The target is a bacterial SET domain-containing protein, or possibly one domain of it. The site runs along a strand at the end of its chain and takes in the neighbouring strands and loops.

Target sequence: MLLIRARVGISKIHGFGLIAQEFIPKGTVTWKLVPGFDCLFSEEELQSFPPSVQEQVHHYGHYDPDLNKYVLCSDDARFTNHANEPTELSYGDYSVAARDIHPGEEITCDYGDFAHQFNVLQETR

Starting minibinder, 93 residues: GPPPRTVVVDVYVRPKDPDDIDDPEARRRFEMRIKFTNVRPSRAREVLRALGIAQGPRPIAEGFLQVKIEVLKEDIEEAIERVREAAIAILRQ

This is the structural model for those sequences.
């Protein structure tokens, strides 16, 4: 759940992005996982969805290994683009402003702050 | 009849949360999680033993076991390959 004022707008990075609508001081908590607002799916629940829905969750969401859940942001946070020098730092269930963010700046994160999955074995029996 | 069971082994890696975010070495350490889906605890222990991991697998939900270790950034690719080889050698049989 976004804790700051931001909207989807045109990105200089890729297509659409998350654009700050207010001044955000360094260290501000910008996002927090809120069960009941954000979507949380078990692996079993995700596998029960149509393939197109599974693709949406994999495209816009991320896996939280501490919860063993897939997380899909219910608000415009799902449109946050990647940057190597991001404006946000993510620590699993919350994010903070890495520096001062001015109105009209694109809010970005490092996708490397989230867990990267490597499938090493898959066999149906 | 009963639905097919899929045996899955996944590896998850992310940077370990730093004690000091200004430490230039802070992002060299990674948390690596090995998640076993539909694998019995005794079989998961065989895989972990083959990898030299002394920690036992822990249940995180029904049908899911996990172990968490620390790895250095430069060792990640080799560590993933070792998990793949051990999982194939032990769990495909």
């Amino acid at each position: 759940m976004l804790l700051i004022r931001a909207r989807v707008g045109i990105s200089k990075i890729h297509g659409f992005g998350l654009i700050a609508q207010e001044f955000i001081p360094k260290g501000t908590v910008t996002w927090k996982l809120v069960p009941g607002f954000d979507c949380l799916f078990s692996e079993e629940e995700l596998q029960s969805f149509p393939p197109s829905v599974q693709e949406q969750v994999h495209h816009y969401g991320h896996y939280d290994p501490d919860l063993n859940k897939y997380v899909l942001c219910s608000d415009d946070a799902r449109f946050t683009n990647h940057a190597n020098e991001p404006t946000e730092l993510s620590y699993g269930d919350y994010s903070v402003a890495a520096r001062d963010i001015h109105p009209g700046e694109e809010i970005t994160c490092d996708y490397g702050d989230f867990a990267h999955q490597f499938n090493v074995l898959q066999e149906t029996r | 009849g009963p639905p097919p069971r899929t045996v899955v082994v996944d590896v998850y890696v992310r940077p370990k949360d730093p004690d000091d975010i200004d430490d230039p070495e802070a992002r060299r350490r990674f948390e690596m999680r090995i998640k076993f889906t539909n694998v019995r605890p005794s079989r998961a222990r065989e895989v972990l033993r083959a990898l030299g991991i002394a920690q036992g697998p822990r249940p995180i939900a029904e049908g899911f076991l996990q172990v968490k270790i620390e790895v250095l950034k430069e060792d990640i690719e080799e560590a993933i390959e070792r998990v793949r080889e051990a999982a194939i050698a032990i769990l495909r049989q």

All structures and binding outcomes here are computed predictions, with no measurement behind them.

At the start, the binder's first strand pairs through backbone hydrogen bonds with the target's strand from His116 to Arg125. Each trial mutates the baseline, meaning the best binder so far, and is compared with it.

What happens with methionine in place of Arg14 on the binder's first strand, and tyrosine in place of Arg33 on its second?

Prediction: Binding is expected to weaken. Arg14 only grazes the target, while Arg33 rests on target Pro65 and forms a salt bridge with Asp66. The variant cannot be placed reliably, so its contacts are unknown, and neither mutation can be blamed alone.

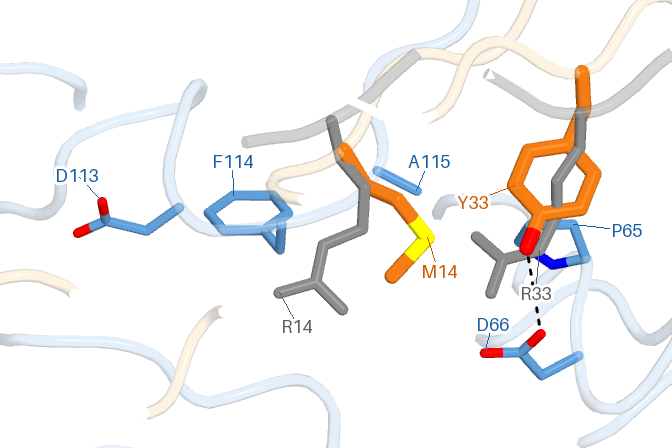
Methionine in place of Arg14 and tyrosine in place of Arg33, old side chains gray and new ones orange, with target Pro65, Asp66 and Asp113 to Ala115 in blue. In every panel, a dashed line is a polar contact in that particular model; the text goes by what most predictions agree on, which may be fewer bonds.

How does the first strand take phenylalanine in place of Val9 together with glutamate in place of Asp10?

Prediction: The variant is predicted to bind more weakly. Val9 pairs with and packs against target Val120 and Leu121, and Asp10 hydrogen-bonds to target Gln117 and Asn119. Larger side chains may disturb this fit, but there is no dependable pose to confirm it.

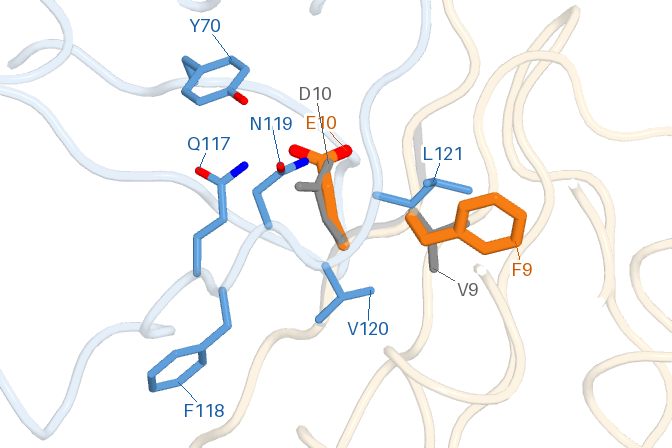
Phenylalanine in place of Val9 and glutamate in place of Asp10, laid onto the baseline's pose beside target Gln117 to Leu121.

What about valine in place of Ile60, on the third strand?

Prediction: Computed binding is reduced. Ile60 leans on target Asn68, and valine, one carbon smaller, may not reach as well. That remains an inference, since the variant's position on the target is uncertain.

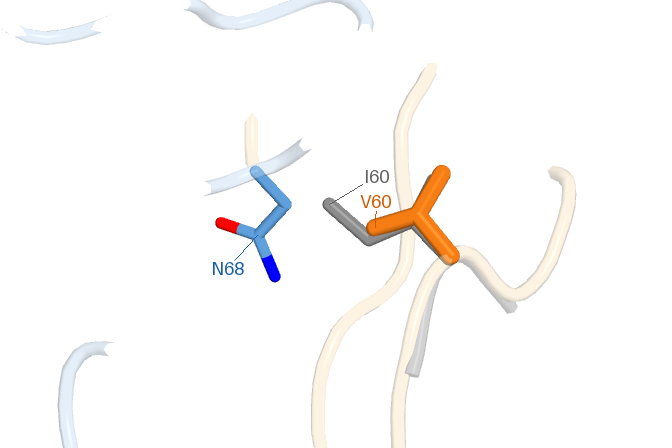
Valine in place of Ile60, with target Asn68.

What does tryptophan in place of Val83 do in the second helix?

Prediction: It is predicted to impair binding. Val83 scarcely reaches target Val120, and the variant has no trustworthy pose. The bulky ring may crowd either the interface or the binder's own fold.

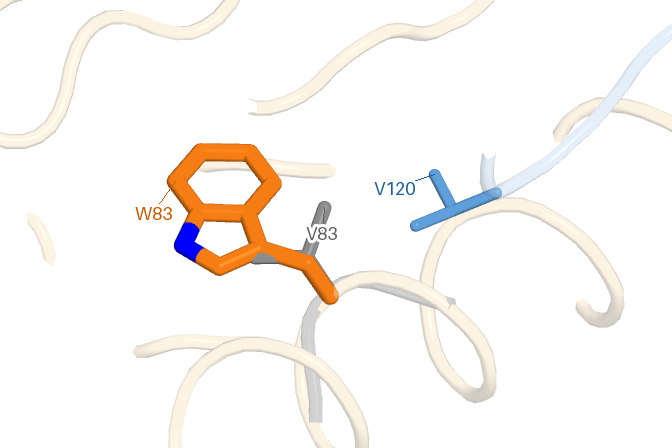
Tryptophan in place of Val83, laid onto the baseline's pose near target Val120.

What follows from alanine in place of Asp17, in the loop after the first strand?

Prediction: Modelled binding is greatly improved, and this variant becomes the baseline. Both residues lie against target Tyr91, so a small, uncharged side chain plausibly suits that aromatic surface better than a carboxylate, which prefers water. Elsewhere, binder Arg14 gains a salt bridge with target Asp64 and a hydrogen bond to the Phe114 backbone, and binder Tyr12 reaches target Pro65. Binder Asp10 and Val13 give up some packing.

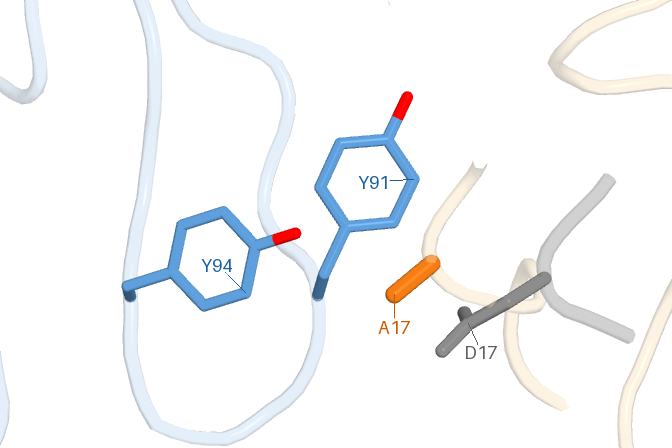
Alanine in place of Asp17, with target Tyr91 and Tyr94.

How does tryptophan in place of Tyr12 fare on the first strand?

Prediction: This variant is predicted to bind far more weakly. Tyr12 sits among target Tyr63, Pro65, Ala115 and Gln117. Tryptophan trades Pro65 for target His116, and binder Arg14 loses its hold on target Asp64 and Phe114. The larger ring seems to unsettle its neighbours.

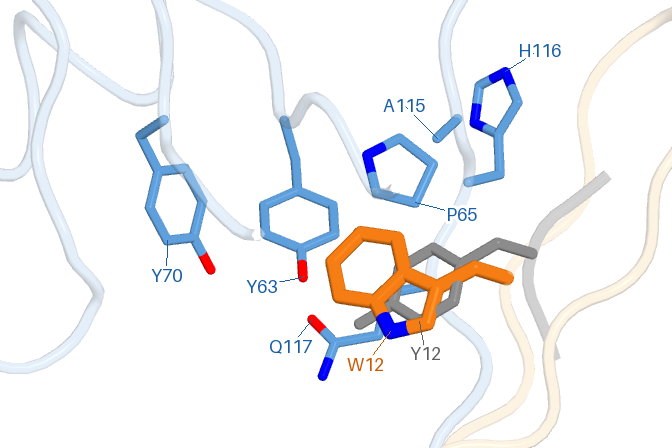
Tryptophan in place of Tyr12, with target Tyr63, Pro65 and Ala115 to Gln117.

And methionine in place of Pro15, further along that strand?

Prediction: It is inferior by the score. Methionine keeps proline's packing against target Tyr91 and Asp113 and adds a backbone hydrogen bond with Asp113. However, binder Arg27 loses its salt bridge to that aspartate, and binder Arg14 its hydrogen bond to target Phe114. Such losses may outweigh the gains.

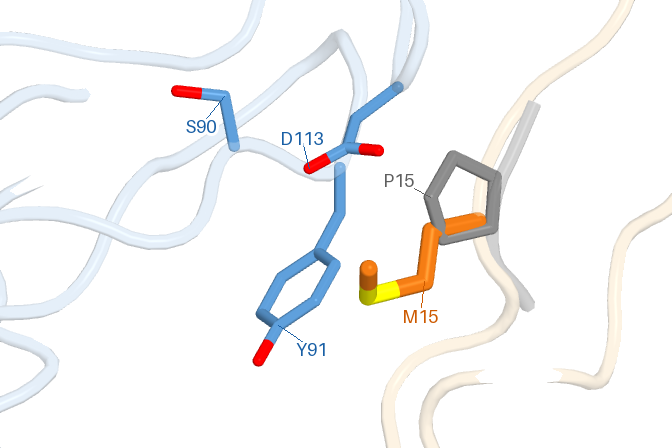
Methionine in place of Pro15, with target Ser90, Tyr91 and Asp113.

What comes of phenylalanine in place of Leu91, in the binder's second helix?

Prediction: Modelled binding is essentially unchanged, and the baseline keeps leucine. Either hydrophobic side chain covers target Leu121. A backbone hydrogen bond to target Arg125 disappears at little apparent cost.

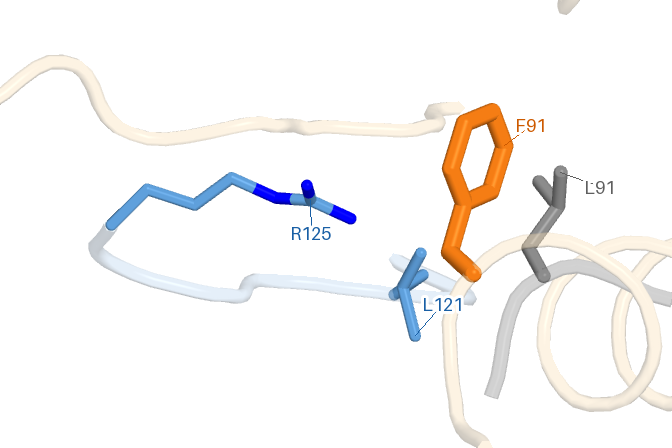
Phenylalanine in place of Leu91, with target Leu121 and Arg125.

What is the effect of lysine in place of Arg5, early in the first strand?

Prediction: The two are about level by the score, so arginine stays. Each pairs with target Arg125 through the backbone, which probably explains the tolerance. Binder Arg14 meanwhile shifts from target Phe114 to Ala115.

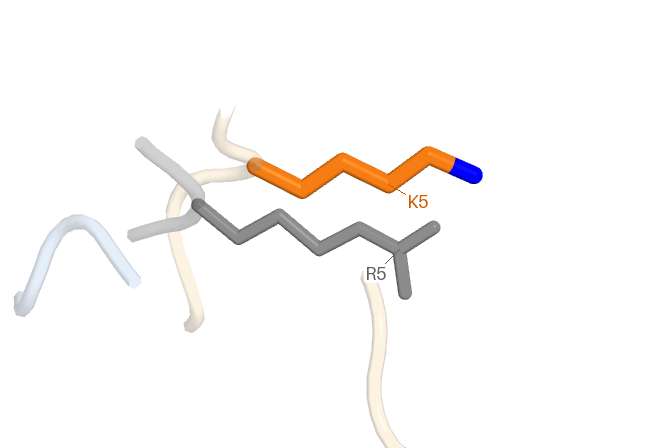
Lysine in place of Arg5, with no target residue near enough to draw.

How does the fourth strand respond to glutamine in place of Phe64?

Prediction: The variant is predicted to bind more tightly and is carried forward. Phenylalanine makes no lasting contact with the target, whereas glutamine hydrogen-bonds to target Asn68. An amide can both donate and accept hydrogen bonds, which likely suits this polar partner. Binder Arg33 also settles against target Asp66.

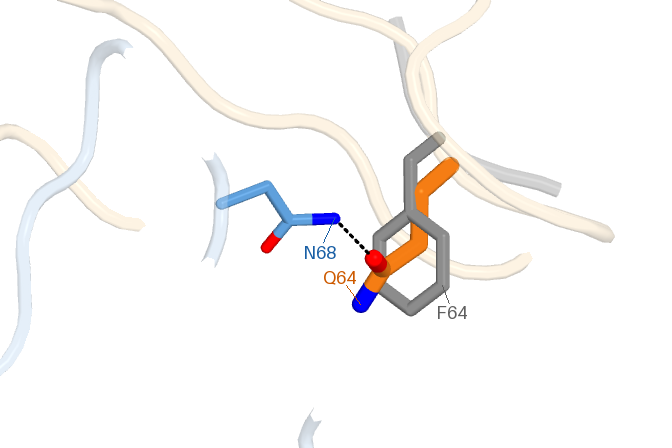
Glutamine in place of Phe64, with target Asn68.

With binder Gln64 present, what does tryptophan in place of Tyr12 do?

Prediction: Once again, predicted binding is sharply reduced. The ring exchanges target Pro65 for His116, and binder Arg14 lets go of target Phe114. The same result on two baselines suggests that tryptophan itself fits poorly here.

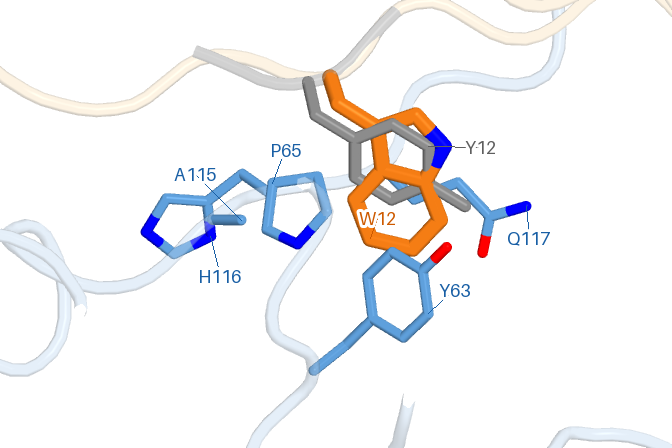
Tryptophan in place of Tyr12, with target Tyr63, Pro65, Ala115, His116 and Gln117.

What happens with glycine in place of Arg27, in a binder loop?

Prediction: The mutation is predicted to impair binding severely. Arginine lies along target Leu89 and Tyr91, hydrogen-bonds to that tyrosine and forms a salt bridge with target Asp113, using both its length and its charged tip. Glycine keeps none of this and may also loosen the loop.

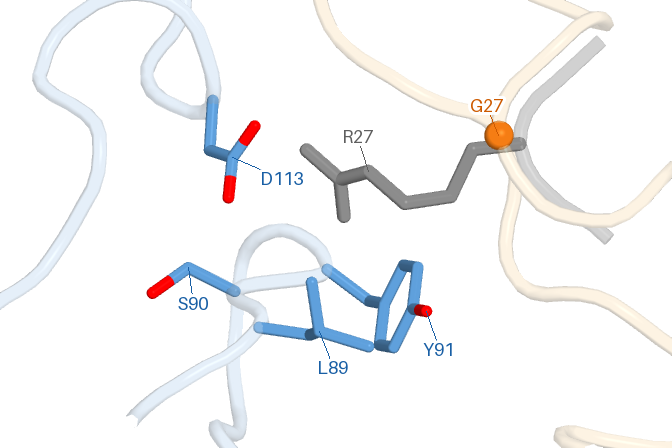
Glycine in place of Arg27, with target Leu89, Ser90, Tyr91 and Asp113.

What about methionine in place of Pro18 in a loop, combined with isoleucine in place of Gln66 on the fourth strand?

Prediction: The pair is far inferior by the score. Pro18 rests on target Tyr91, which methionine only brushes, and binder Pro15 loses its packing there too. Isoleucine touches target Pro65 but cannot make glutamine's hydrogen bond to its backbone. Either mutation, or both, could be responsible.

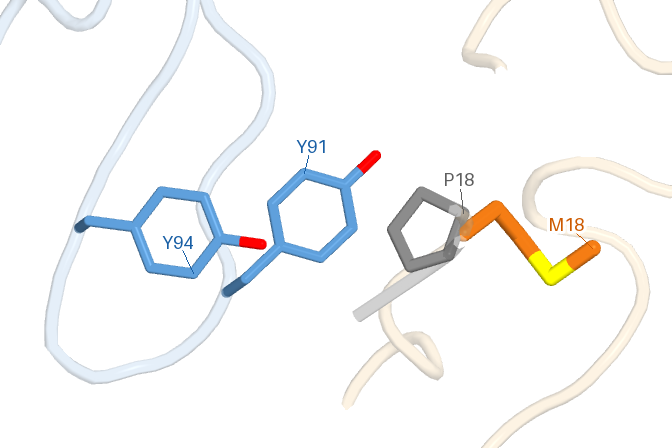
Methionine in place of Pro18, with target Tyr91 and Tyr94.

What results from isoleucine in place of Val11 on the first strand, with tyrosine in place of Arg33 on the second?

Prediction: Computed binding is improved, and both mutations join the baseline. Isoleucine keeps valine's strand pairing and contact with target Val120, and adds packing against Phe118. Tyrosine still lies on target Pro65 and Asp66, with a hydrogen bond replacing arginine's salt bridge, while binder Lys68 now pairs with that aspartate's charge. The hydrogen bond from binder Gln64 to target Asn68 is among the contacts lost.

The credit cannot be divided between the mutations. Still, Tyr33 is acceptable here, which hints that losing binder Arg14 hurts in the first trial, although the baselines differ.

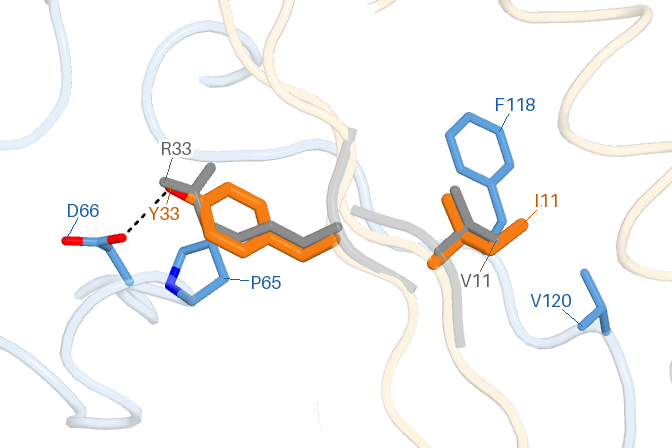
Isoleucine in place of Val11 and tyrosine in place of Arg33, with target Pro65, Asp66, Phe118 and Val120.

How does leucine in place of Ala17 fare in the loop after the first strand?

Prediction: Weaker binding is predicted. Both residues touch target Tyr91 and Tyr94, so the contacts do not explain the difference. Since alanine outranks both aspartate and leucine, small size may matter more than added hydrophobic surface.

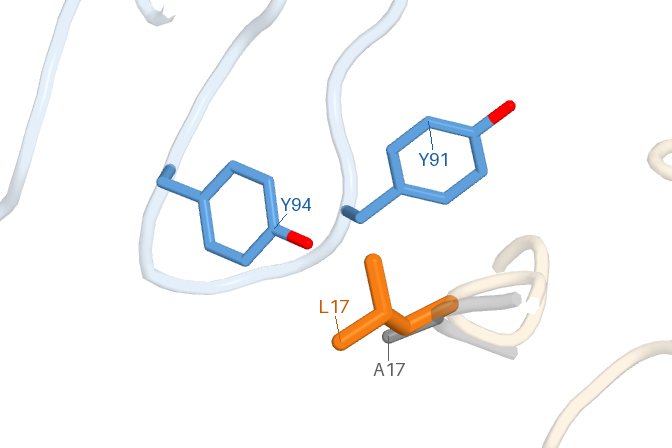
Leucine in place of Ala17, with target Tyr91 and Tyr94.

And lysine in place of Arg84, in the second helix?

Prediction: Expected binding is about the same, and arginine is retained. Both residues lean on target Val120, presumably through the hydrocarbon stretch that each side chain offers.

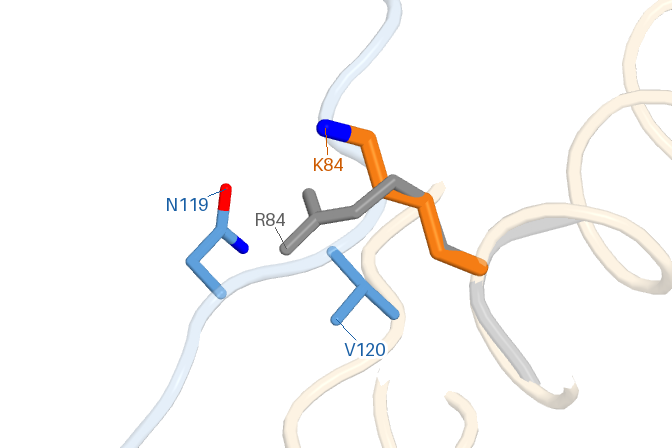
Lysine in place of Arg84, with target Asn119 and Val120.

What does tyrosine in place of Lys68 do on the fourth strand?

Prediction: Modelled binding is greatly reduced. Lys68 forms a salt bridge with target Asp66, which neutral tyrosine cannot do. With binder Arg33 already replaced, this charge may be especially valuable, though the variant yields no reliable pose in which to check.

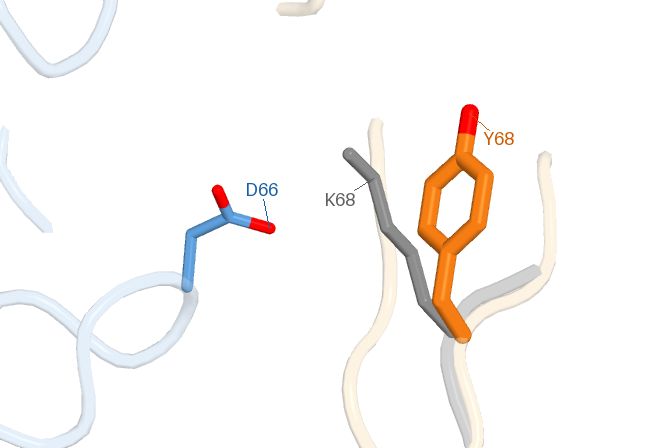
Tyrosine in place of Lys68, laid onto the baseline's pose near target Asp66.

What follows from phenylalanine in place of Tyr12 on the first strand, plus isoleucine in place of Ala17 in the next loop?

Prediction: The variant is predicted to bind much more weakly. Phenylalanine keeps tyrosine's packing partners, while isoleucine holds target Tyr91 but loses Tyr94. Binder Pro15 and Arg27 lose contacts around target Tyr91, and binder Glu31 comes near the like charge of target Asp66. Crowding at position 17 would agree with the leucine result, but the missing tyrosine hydroxyl may also count.

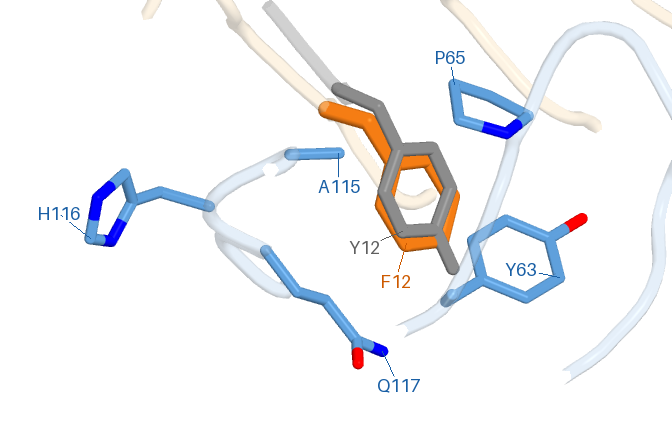
Phenylalanine in place of Tyr12, with target Tyr63, Pro65 and Ala115 to Gln117.

The best design of the series carries isoleucine in place of Val11, alanine in place of Asp17, tyrosine in place of Arg33 and glutamine in place of Phe64. It is predicted to bind far more tightly than the start, and its interface is modelled with confidence.

Final sequence: GPPPRTVVVDIYVRPKAPDDIDDPEARRRFEMYIKFTNVRPSRAREVLRALGIAQGPRPIAEGQLQVKIEVLKEDIEEAIERVREAAIAILRQ

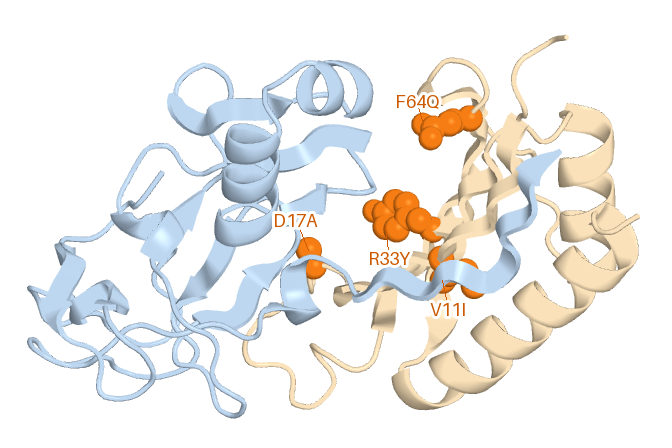
The whole final complex, with the target pale blue, the binder pale orange and the side chains that differ from the start as orange spheres.

So what does this target want from a binder? The predictions favor a first strand that pairs along target His116 to Arg125, with binder Val9 and Ile11 covering the hydrophobic patch of target Phe118, Val120 and Leu121. The second helix covers the same patch and tolerates lysine at position 84 or phenylalanine at 91. At binder position 12, tyrosine is the preferred ring, with Arg14 nearby reaching target Asp64.

Around target Tyr91, the predictions favor compact binder residues, namely Pro15, Ala17 and probably Pro18, together with the long, positive Arg27 that bridges to target Asp113. Around target Pro65 to Asn68, they favor largely polar partners: binder Lys68 for the negative charge, Tyr33 and Gln66 for hydrogen bonds, and Ile60 for packing. Glutamine also outranks phenylalanine at binder position 64, although its hydrogen bond is absent from the final model.

The changes to avoid, by these predictions, are tryptophan at binder position 12 or 83, methionine at 15, an acidic or bulky residue at 17, shortening Ile60 to valine, and giving up Arg27 or Lys68.